Substitutions in a minibinder designed against a cytochrome P460 domain-containing protein

The target was a cytochrome P460 domain-containing protein, modelled with this sequence: MKKMHKAWLGMAAAVLLGSQMTTTAAQEEFSANVDSEGNISLPDDFRINMVHLGSWFVPEGGASGFHDVYTEKESALAYRETGKFPDGATLVKELRAHVTGPYTTGEGVGYATDLKQWFVMVKDSTGRFESNPVWGEGWGWALFTVDEPAKNAATDYKVDCLGCHTPAKDNDWLYTEAYPTLLPK

The starting design was a minibinder of 69 residues: GDDSREPFNPRIRGLLQKLVDLFEKNISSDVDFNAYPEVQAILAQMPELARKSVELMFTYLKEKYDEEQ

Computed backbone of the complex, before any changes:
């Protein structure tokens, strides 16, 4: 009994050391918003932790309201330098309803009100999740609703996302005209 | 209410799912996907701007597939 316990513990220790050595040597951080299976999460407290890139105003229709876009400070700075978002960059678009009315600044002053939903894109320059249907064209794609903010409502980027972005394919699938923060100083 | 005006429209999403399923089934065909009568019948149920963007998407995806062959 004592000999078997010592041999068993020795083999377990050797396996753990080999695993740790290979894992440590190859490890690079990709994104805090993506798990090892490619599941995308809404970034924590992004209104505080990220920089605002710009806004879109949509006056009517189902997408009506204010669309505010955010990314990491480092990602915005890298974009200013290179014209591209770096690997692991996360973009968040927050959609809110709006109201309009008279204020001292004008008759039709509008502002953002209730949350409607969020879109998230995560840049993947190496193709880490080719078999995951929400990853493609160098991006991970997600949609979060206010009722289920932890569940990606998108299930296939071709179905849920790509059609709207295809006119921008030559600009890395992004419409950047509304992002003044990306302009040089 | 009128779900066709929501940013995430379930009816339009259902039409897109049908189109993507058809596209993947027929990806190796030499026939232009956008020219299939069944595809055009589904596209006709979408707003005009959505139709053009979706046709552009399938043209792109086919070109990508052909280049990888």
């Amino acid at each position: 009994m004592k000999k078997m316990h010592k041999a068993w513990l020795g083999m377990a220790a050797a396996v753990l050391l080999g695993s740790q050595m290979t894992t440590t040597a190859a490890q690079e951080e990709f994104s805090a918003n993506v798990d090892s299976e490619g599941n995308i999460s809404l970034p924590d407290d992004f209104r505080i932790n990220m920089v605002h890139l710009g806004s879109w105003f949509v006056p009517e229709g189902g997408a009506s309201g204010f669309h505010d876009v955010y990314t990491e400070k480092e990602s915005a700075l890298a974009y200013r330098e290179t014209g591209k978002f770096p690997d692991g960059a996360t973009l968040v678009k927050e959609l809110r309803a709006h109201v309009t009315g008279p204020y001292t600044t004008g008759e039709g002053v509008g502002y953002a009100t209730d949350l409607k939903q969020w879109f998230v894109m995560v840049k993947d320059s190496t193709g880490r999740f080719e078999s995951n249907p929400v990853w493609g064209e160098g991006w991970g794609w997600a949609l979060f609703t206010v009722d289920e903010p932890a569940k990606n409502a998108a299930t296939d980027y071709k179905v849920d996302c790509l059609g709207c972005h295809t006119p921008a394919k030559d600009n890395d699938w992004l419409y950047t005209e509304a992002y003044p923060t990306l302009l040089p100083k | 209410g009128d779900d066709s005006r929501e940013p995430f429209n379930p009816r339009i999403r259902g039409l897109l799912q049908k189109l993507v399923d058809l596209f993947e089934k027929n990806i190796s065909s030499d026939v232009d996907f956008n020219a299939y009568p069944e595809v055009q019948a589904i596209l006709a149920q979408m707003p005009e701007l959505a139709r053009k963007s979706v046709e552009l998407m399938f043209t792109y995806l086919k070109e990508k597939y052909d280049e990888e062959q």

All structures and outcomes were computed by a predictive model, and none was measured in the laboratory.

(1) The first variant combined V20I in helix 1 with S53W in helix 3 and was disfavored by the calculation. In the starting design, V20 rested against target K158 and V159, while S53 only grazed target G163, T166 and P167. The variant could not be placed reliably on the target, so its contacts were unknown. Both substitutions added bulk and may have crowded the target's helical surface, but their effects could not be separated. The starting design remained the parent for the next variant.

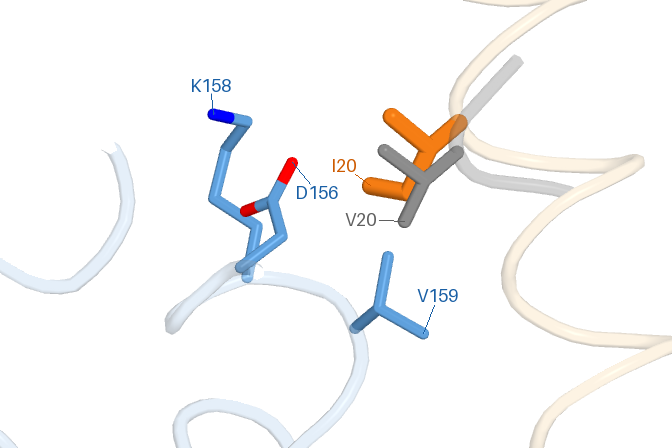
V20I is shown beside target D156, K158 and V159, with the old side chain in gray, the new one in orange and target residues in blue. Dashes in these pictures mark polar contacts in a single prediction; the text counts only contacts that most of the models share.

(2) With P7D, in the binder's N-terminal loop, predicted affinity decreased. The proline had lain against target G62, L95, K116 and Q117, and the model found no dependable arrangement for the aspartate variant. Proline restrains the backbone and offers a nonpolar ring, whereas aspartate is more flexible and costly to withdraw from water. Either difference could have accounted for the result, and P7 was kept.

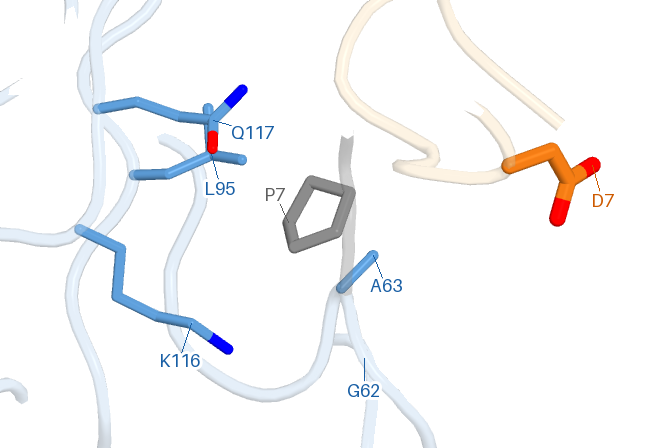
P7D is shown with target G62, A63, L95, K116 and Q117.

(3) A variant carrying R5K in the loop and E24D in helix 1 was far less likely to bind, by the model, and was set aside. In the parent, R5 touched target G61 and shared a backbone hydrogen bond with target G62. E24 formed a salt bridge with target K158 while lying near the like charge of target D156. Both substitutions preserved charge, yet the variant's position was uncertain. The shorter aspartate may have fallen short of the lysine while still being repelled by the neighboring acid, although a contribution from R5K could not be excluded.

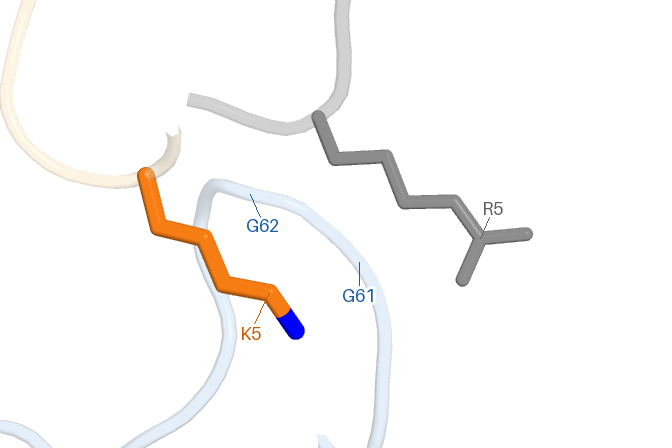
R5K is shown next to target G61 and G62.

(4) R13M, in helix 1, was strongly disfavored by the calculation, and the parent was retained. The arginine had formed a hydrogen bond to target T155, lain against target V159 and D160, and made a salt bridge with that aspartate. No reliable complex was obtained with methionine. Its side chain is long but has neither a charge nor a hydrogen bond donor, which suggested that nonpolar contact alone was insufficient here.

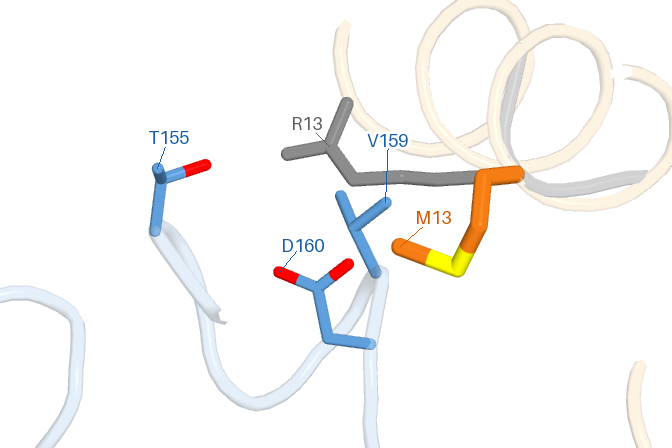
R13M is shown with target T155, V159 and D160.

(5) The loop substitutions R5P and F8M together increased predicted affinity, and this variant became the parent. P5 gave up the arginine's contact with target G61 and its backbone hydrogen bond to target G62, and only brushed target C164. M8 lay against target L143, as the phenylalanine had. These contacts did not explain the gain. Proline may have restricted the loop to a useful shape, or the flexible methionine may have fitted more easily, but neither substitution was tested alone.

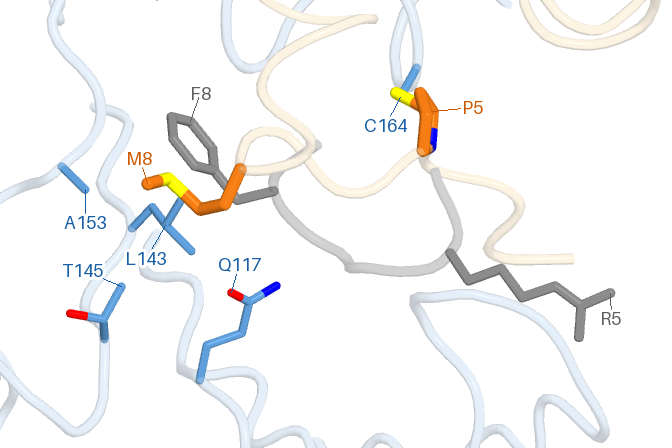
R5P and F8M are shown with target Q117, L143, T145, A153 and C164.

(6) R13K made the binder less likely to bind, by the model, and was not carried forward. Lysine preserved the salt bridge from helix 1 to target D160 but lost the hydrogen bond to target T155 and the contact with target V159. Positive charge therefore appeared to be only part of what this site required. The broad, flat guanidinium group of arginine can engage several neighbors at once, an arrangement that the compact amine of lysine did not reproduce.

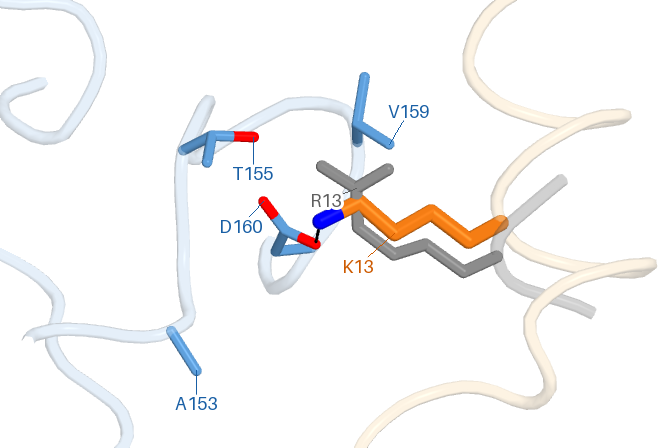
R13K is shown among target A153, T155, V159 and D160.

(7) Predicted affinity decreased sharply when M8V in the loop was combined with Y60M in helix 3, and neither was kept. The parent's M8 contacted target L143. Its Y60 formed a hydrogen bond to target E137 and nestled against that residue and target K169 and W173. The variant had no trustworthy placement. Valine shortened the reach of position 8, and methionine removed both the ring and the hydroxyl at position 60, so either could have contributed.

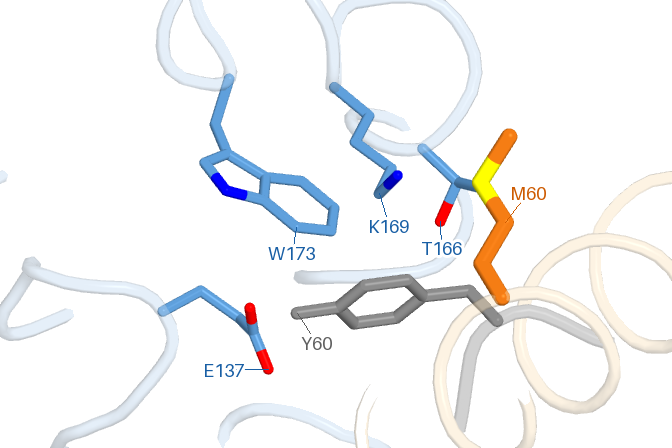
Y60M is shown with target E137, T166, K169 and W173.

(8) The single substitution Y60R was also strongly disfavored by the calculation. Arginine might in principle have paired with target E137, the tyrosine's hydrogen bond partner, but the model did not settle on a complex. A positive charge would have sat close to target K169, and a flexible chain probably replaced the ring poorly against target W173. The parent was unchanged.

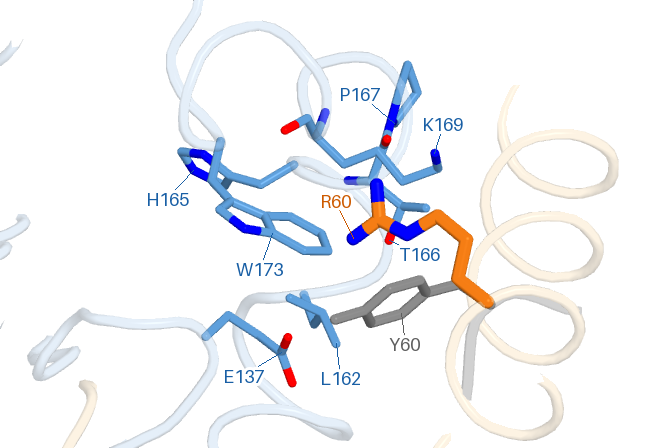
Y60R is shown with nearby target residues, including E137, T166, K169 and W173.

(9) Y60A left the binder far less likely to bind, by the model, and tyrosine was again retained. The variant could not be positioned with confidence, but a methyl group would hardly span target E137, K169 and W173. Because alanine introduced neither charge nor bulk, the loss pointed to the value of the tyrosine itself. The variants at this position were all consistent with a need for its ring, its hydroxyl or both, without distinguishing among these possibilities.

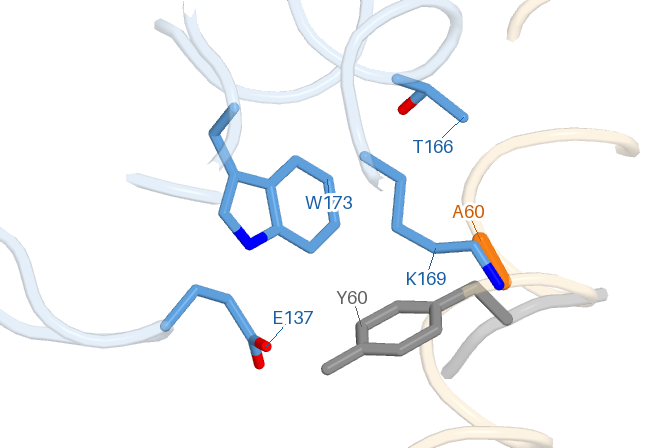
Y60A is shown beside target E137, T166, K169 and W173.

(10) With A50F, in helix 3, predicted affinity increased greatly, and the variant became the parent. Alanine had made no consistent contact with the target, whereas phenylalanine lay against target G163. Glycine has no side chain and leaves the helical backbone accessible, so an aromatic ring can approach it closely. Elsewhere, binder S53 gained a hydrogen bond to the backbone of the same glycine, while binder M57 lost its contact with target K158. The gain plausibly reflected both the newly covered surface and a small resettling of helix 3.

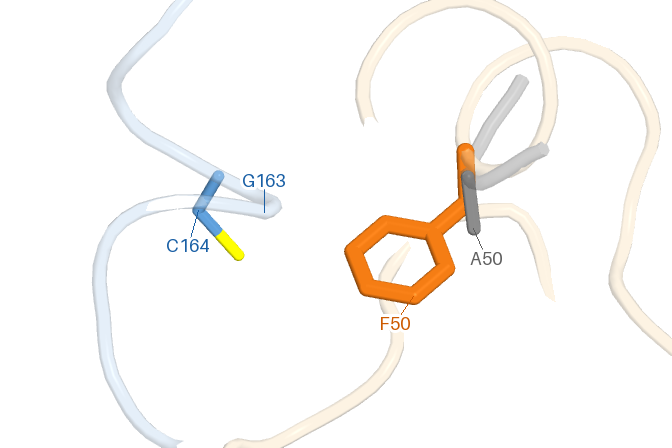
A50F is shown with target G163 and C164.

(11) L16M, in helix 1, was favored by the calculation and was carried forward. Both leucine and methionine contacted target V159, so the substituted residue acquired no new partner. Binder F50, however, now reached target C164 as well. The unbranched, more adaptable methionine may have allowed the helices to sit more closely on the target, although this indirect effect remained an inference.

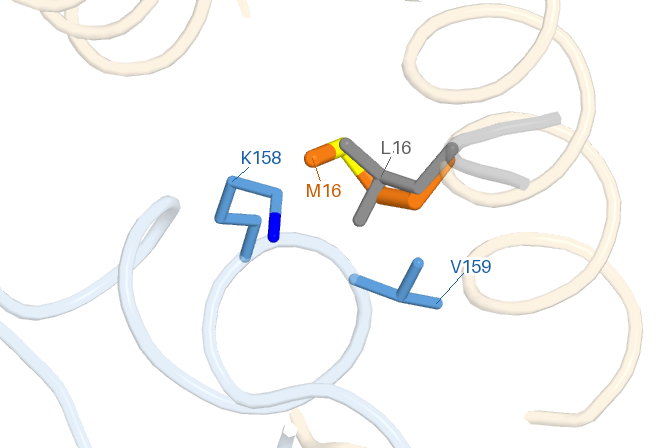
L16M is shown next to target K158 and V159.

(12) The pairing of S4P in the loop with R13W in helix 1 caused a large decrease in predicted affinity and was discarded. S4 had only skimmed target G62 and A63, whereas R13 still engaged target T155, V159 and D160. The model gave no credible placement for the variant. Tryptophan is bulky and cannot form the salt bridge, and the earlier results at position 13 made it the likelier cause. An added penalty from stiffening the loop at position 4 remained possible.

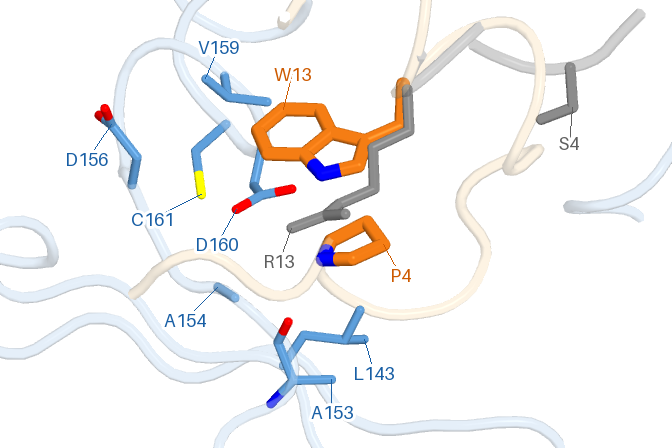
R13W and S4P are shown with target residues including L143, A153, D156, V159 and D160.

(13) V54L and L61G, both in helix 3, were together strongly disfavored by the calculation, so the parent stood. V54 had made only marginal contact with target G163, and L61 had leaned on target K158. The variant's own contacts could not be established. Glycine would remove the leucine's nonpolar surface and tends to destabilize helices, while a larger residue at position 54 might crowd the nearby F50. The loss could not be assigned to either substitution alone.

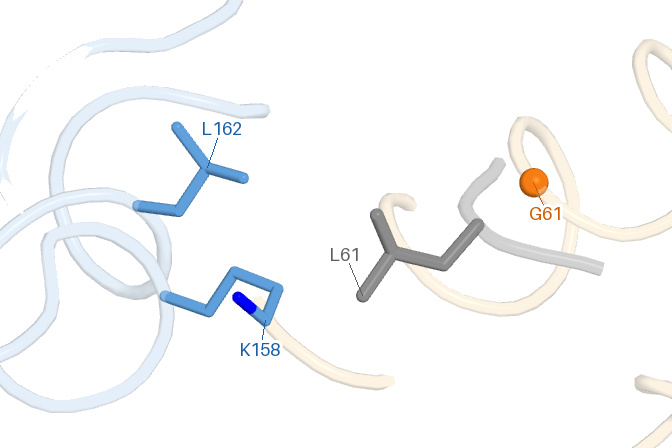
L61G is shown with target K158 and L162.

(14) The loop substitutions E6P and M8S left predicted affinity essentially unchanged and were not adopted. E6 had rested on target A63, whereas P6 made only glancing contact with target V159, D160 and C164. In this parent, M8 merely brushed target Q117, and S8 lightly touched target Q117 and L143. Neither original side chain appeared essential in this setting, although opposing effects of the two substitutions could have cancelled.

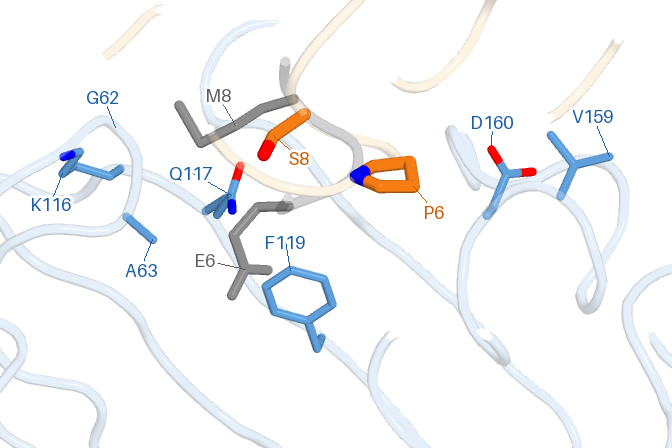
M8S and E6P are shown with target residues including A63, Q117, V159 and D160.

(15) The E67A variant was about as likely to bind as the parent, by the model, and did not replace it. Position 67, near the end of helix 3, made no lasting contact with the target as either residue. Elsewhere, binder E6 gained a salt bridge with target K93 and binder M8 gained contact with target A153, while binder L56 lost contact with target T166. These distant shifts brought no net advantage, illustrating that an added salt bridge need not signal a better prediction.

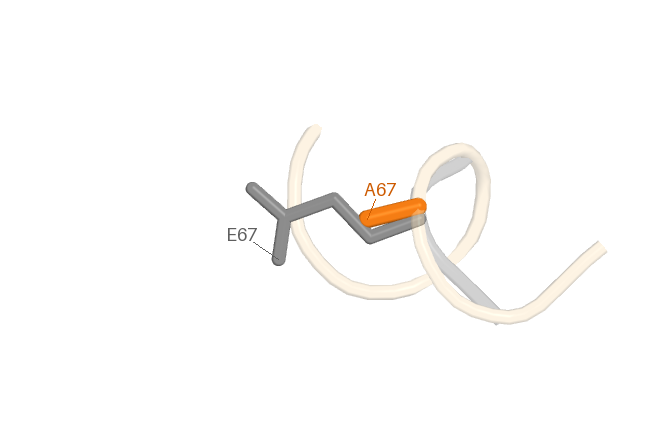
E67A is shown with no target residue close enough to be drawn.

The best design overall was variant 11, which carried R5P, F8M, A50F and L16M. Its predicted affinity was far greater than that of the starting design, and its interface was modelled with confidence.

Its sequence was: GDDSPEPMNPRIRGLMQKLVDLFEKNISSDVDFNAYPEVQAILAQMPELFRKSVELMFTYLKEKYDEEQ

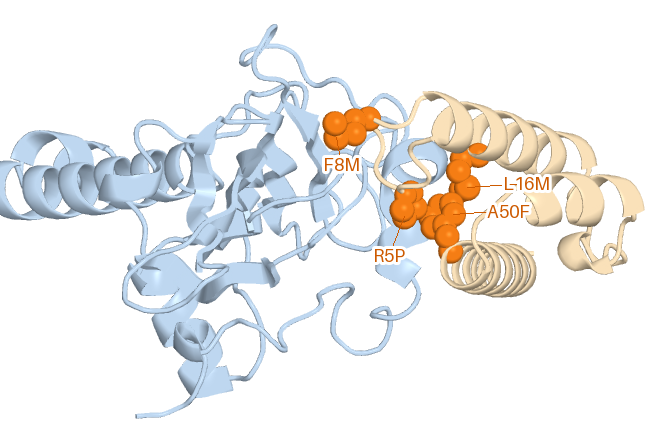
The whole final complex is shown with the target in pale blue, the binder in pale orange and the side chains that differ from the start as orange spheres.

Taken together, the predictions favored a binder that covered the target's largely helical stretch from K158 to T166 with nonpolar side chains and placed specific polar partners around it. The clearest preferences were for arginine at binder position 13, facing target T155, V159 and D160, and tyrosine at position 60, facing target E137, K169 and W173. The largest predicted gain came from phenylalanine at position 50, which in the final design covered target G163 and C164, with the small binder S53 hydrogen bonded to the glycine's backbone. Methionine was preferred to leucine at position 16, against target V159.

Other modelled contacts surrounded these positions, although their individual contributions were not isolated. Binder Q17, V20 and L61 lay over the target's K158 and V159 patch, and binder L56 and M57 over its L162 and T166 patch. Salt bridges joined binder E24 to target K158 and binder K64 to target E137. In the loop, the calculation favored P5 and M8 as a pair, tolerated a later joint change at positions 6 and 8, and preferred proline to aspartate at position 7, a residue that finally lay against target F119 and D160.

The predictions argued against every tested replacement of binder R13 or Y60, even the one that conserved charge. Less conclusively, since the evidence came from paired substitutions, they also argued against adding bulk at binder positions 20, 53 and 54, shortening the acid at position 24, or placing glycine at position 61. They favored keeping the arginine and tyrosine in place and extending nonpolar contact where a small side chain had left the target's backbone uncovered.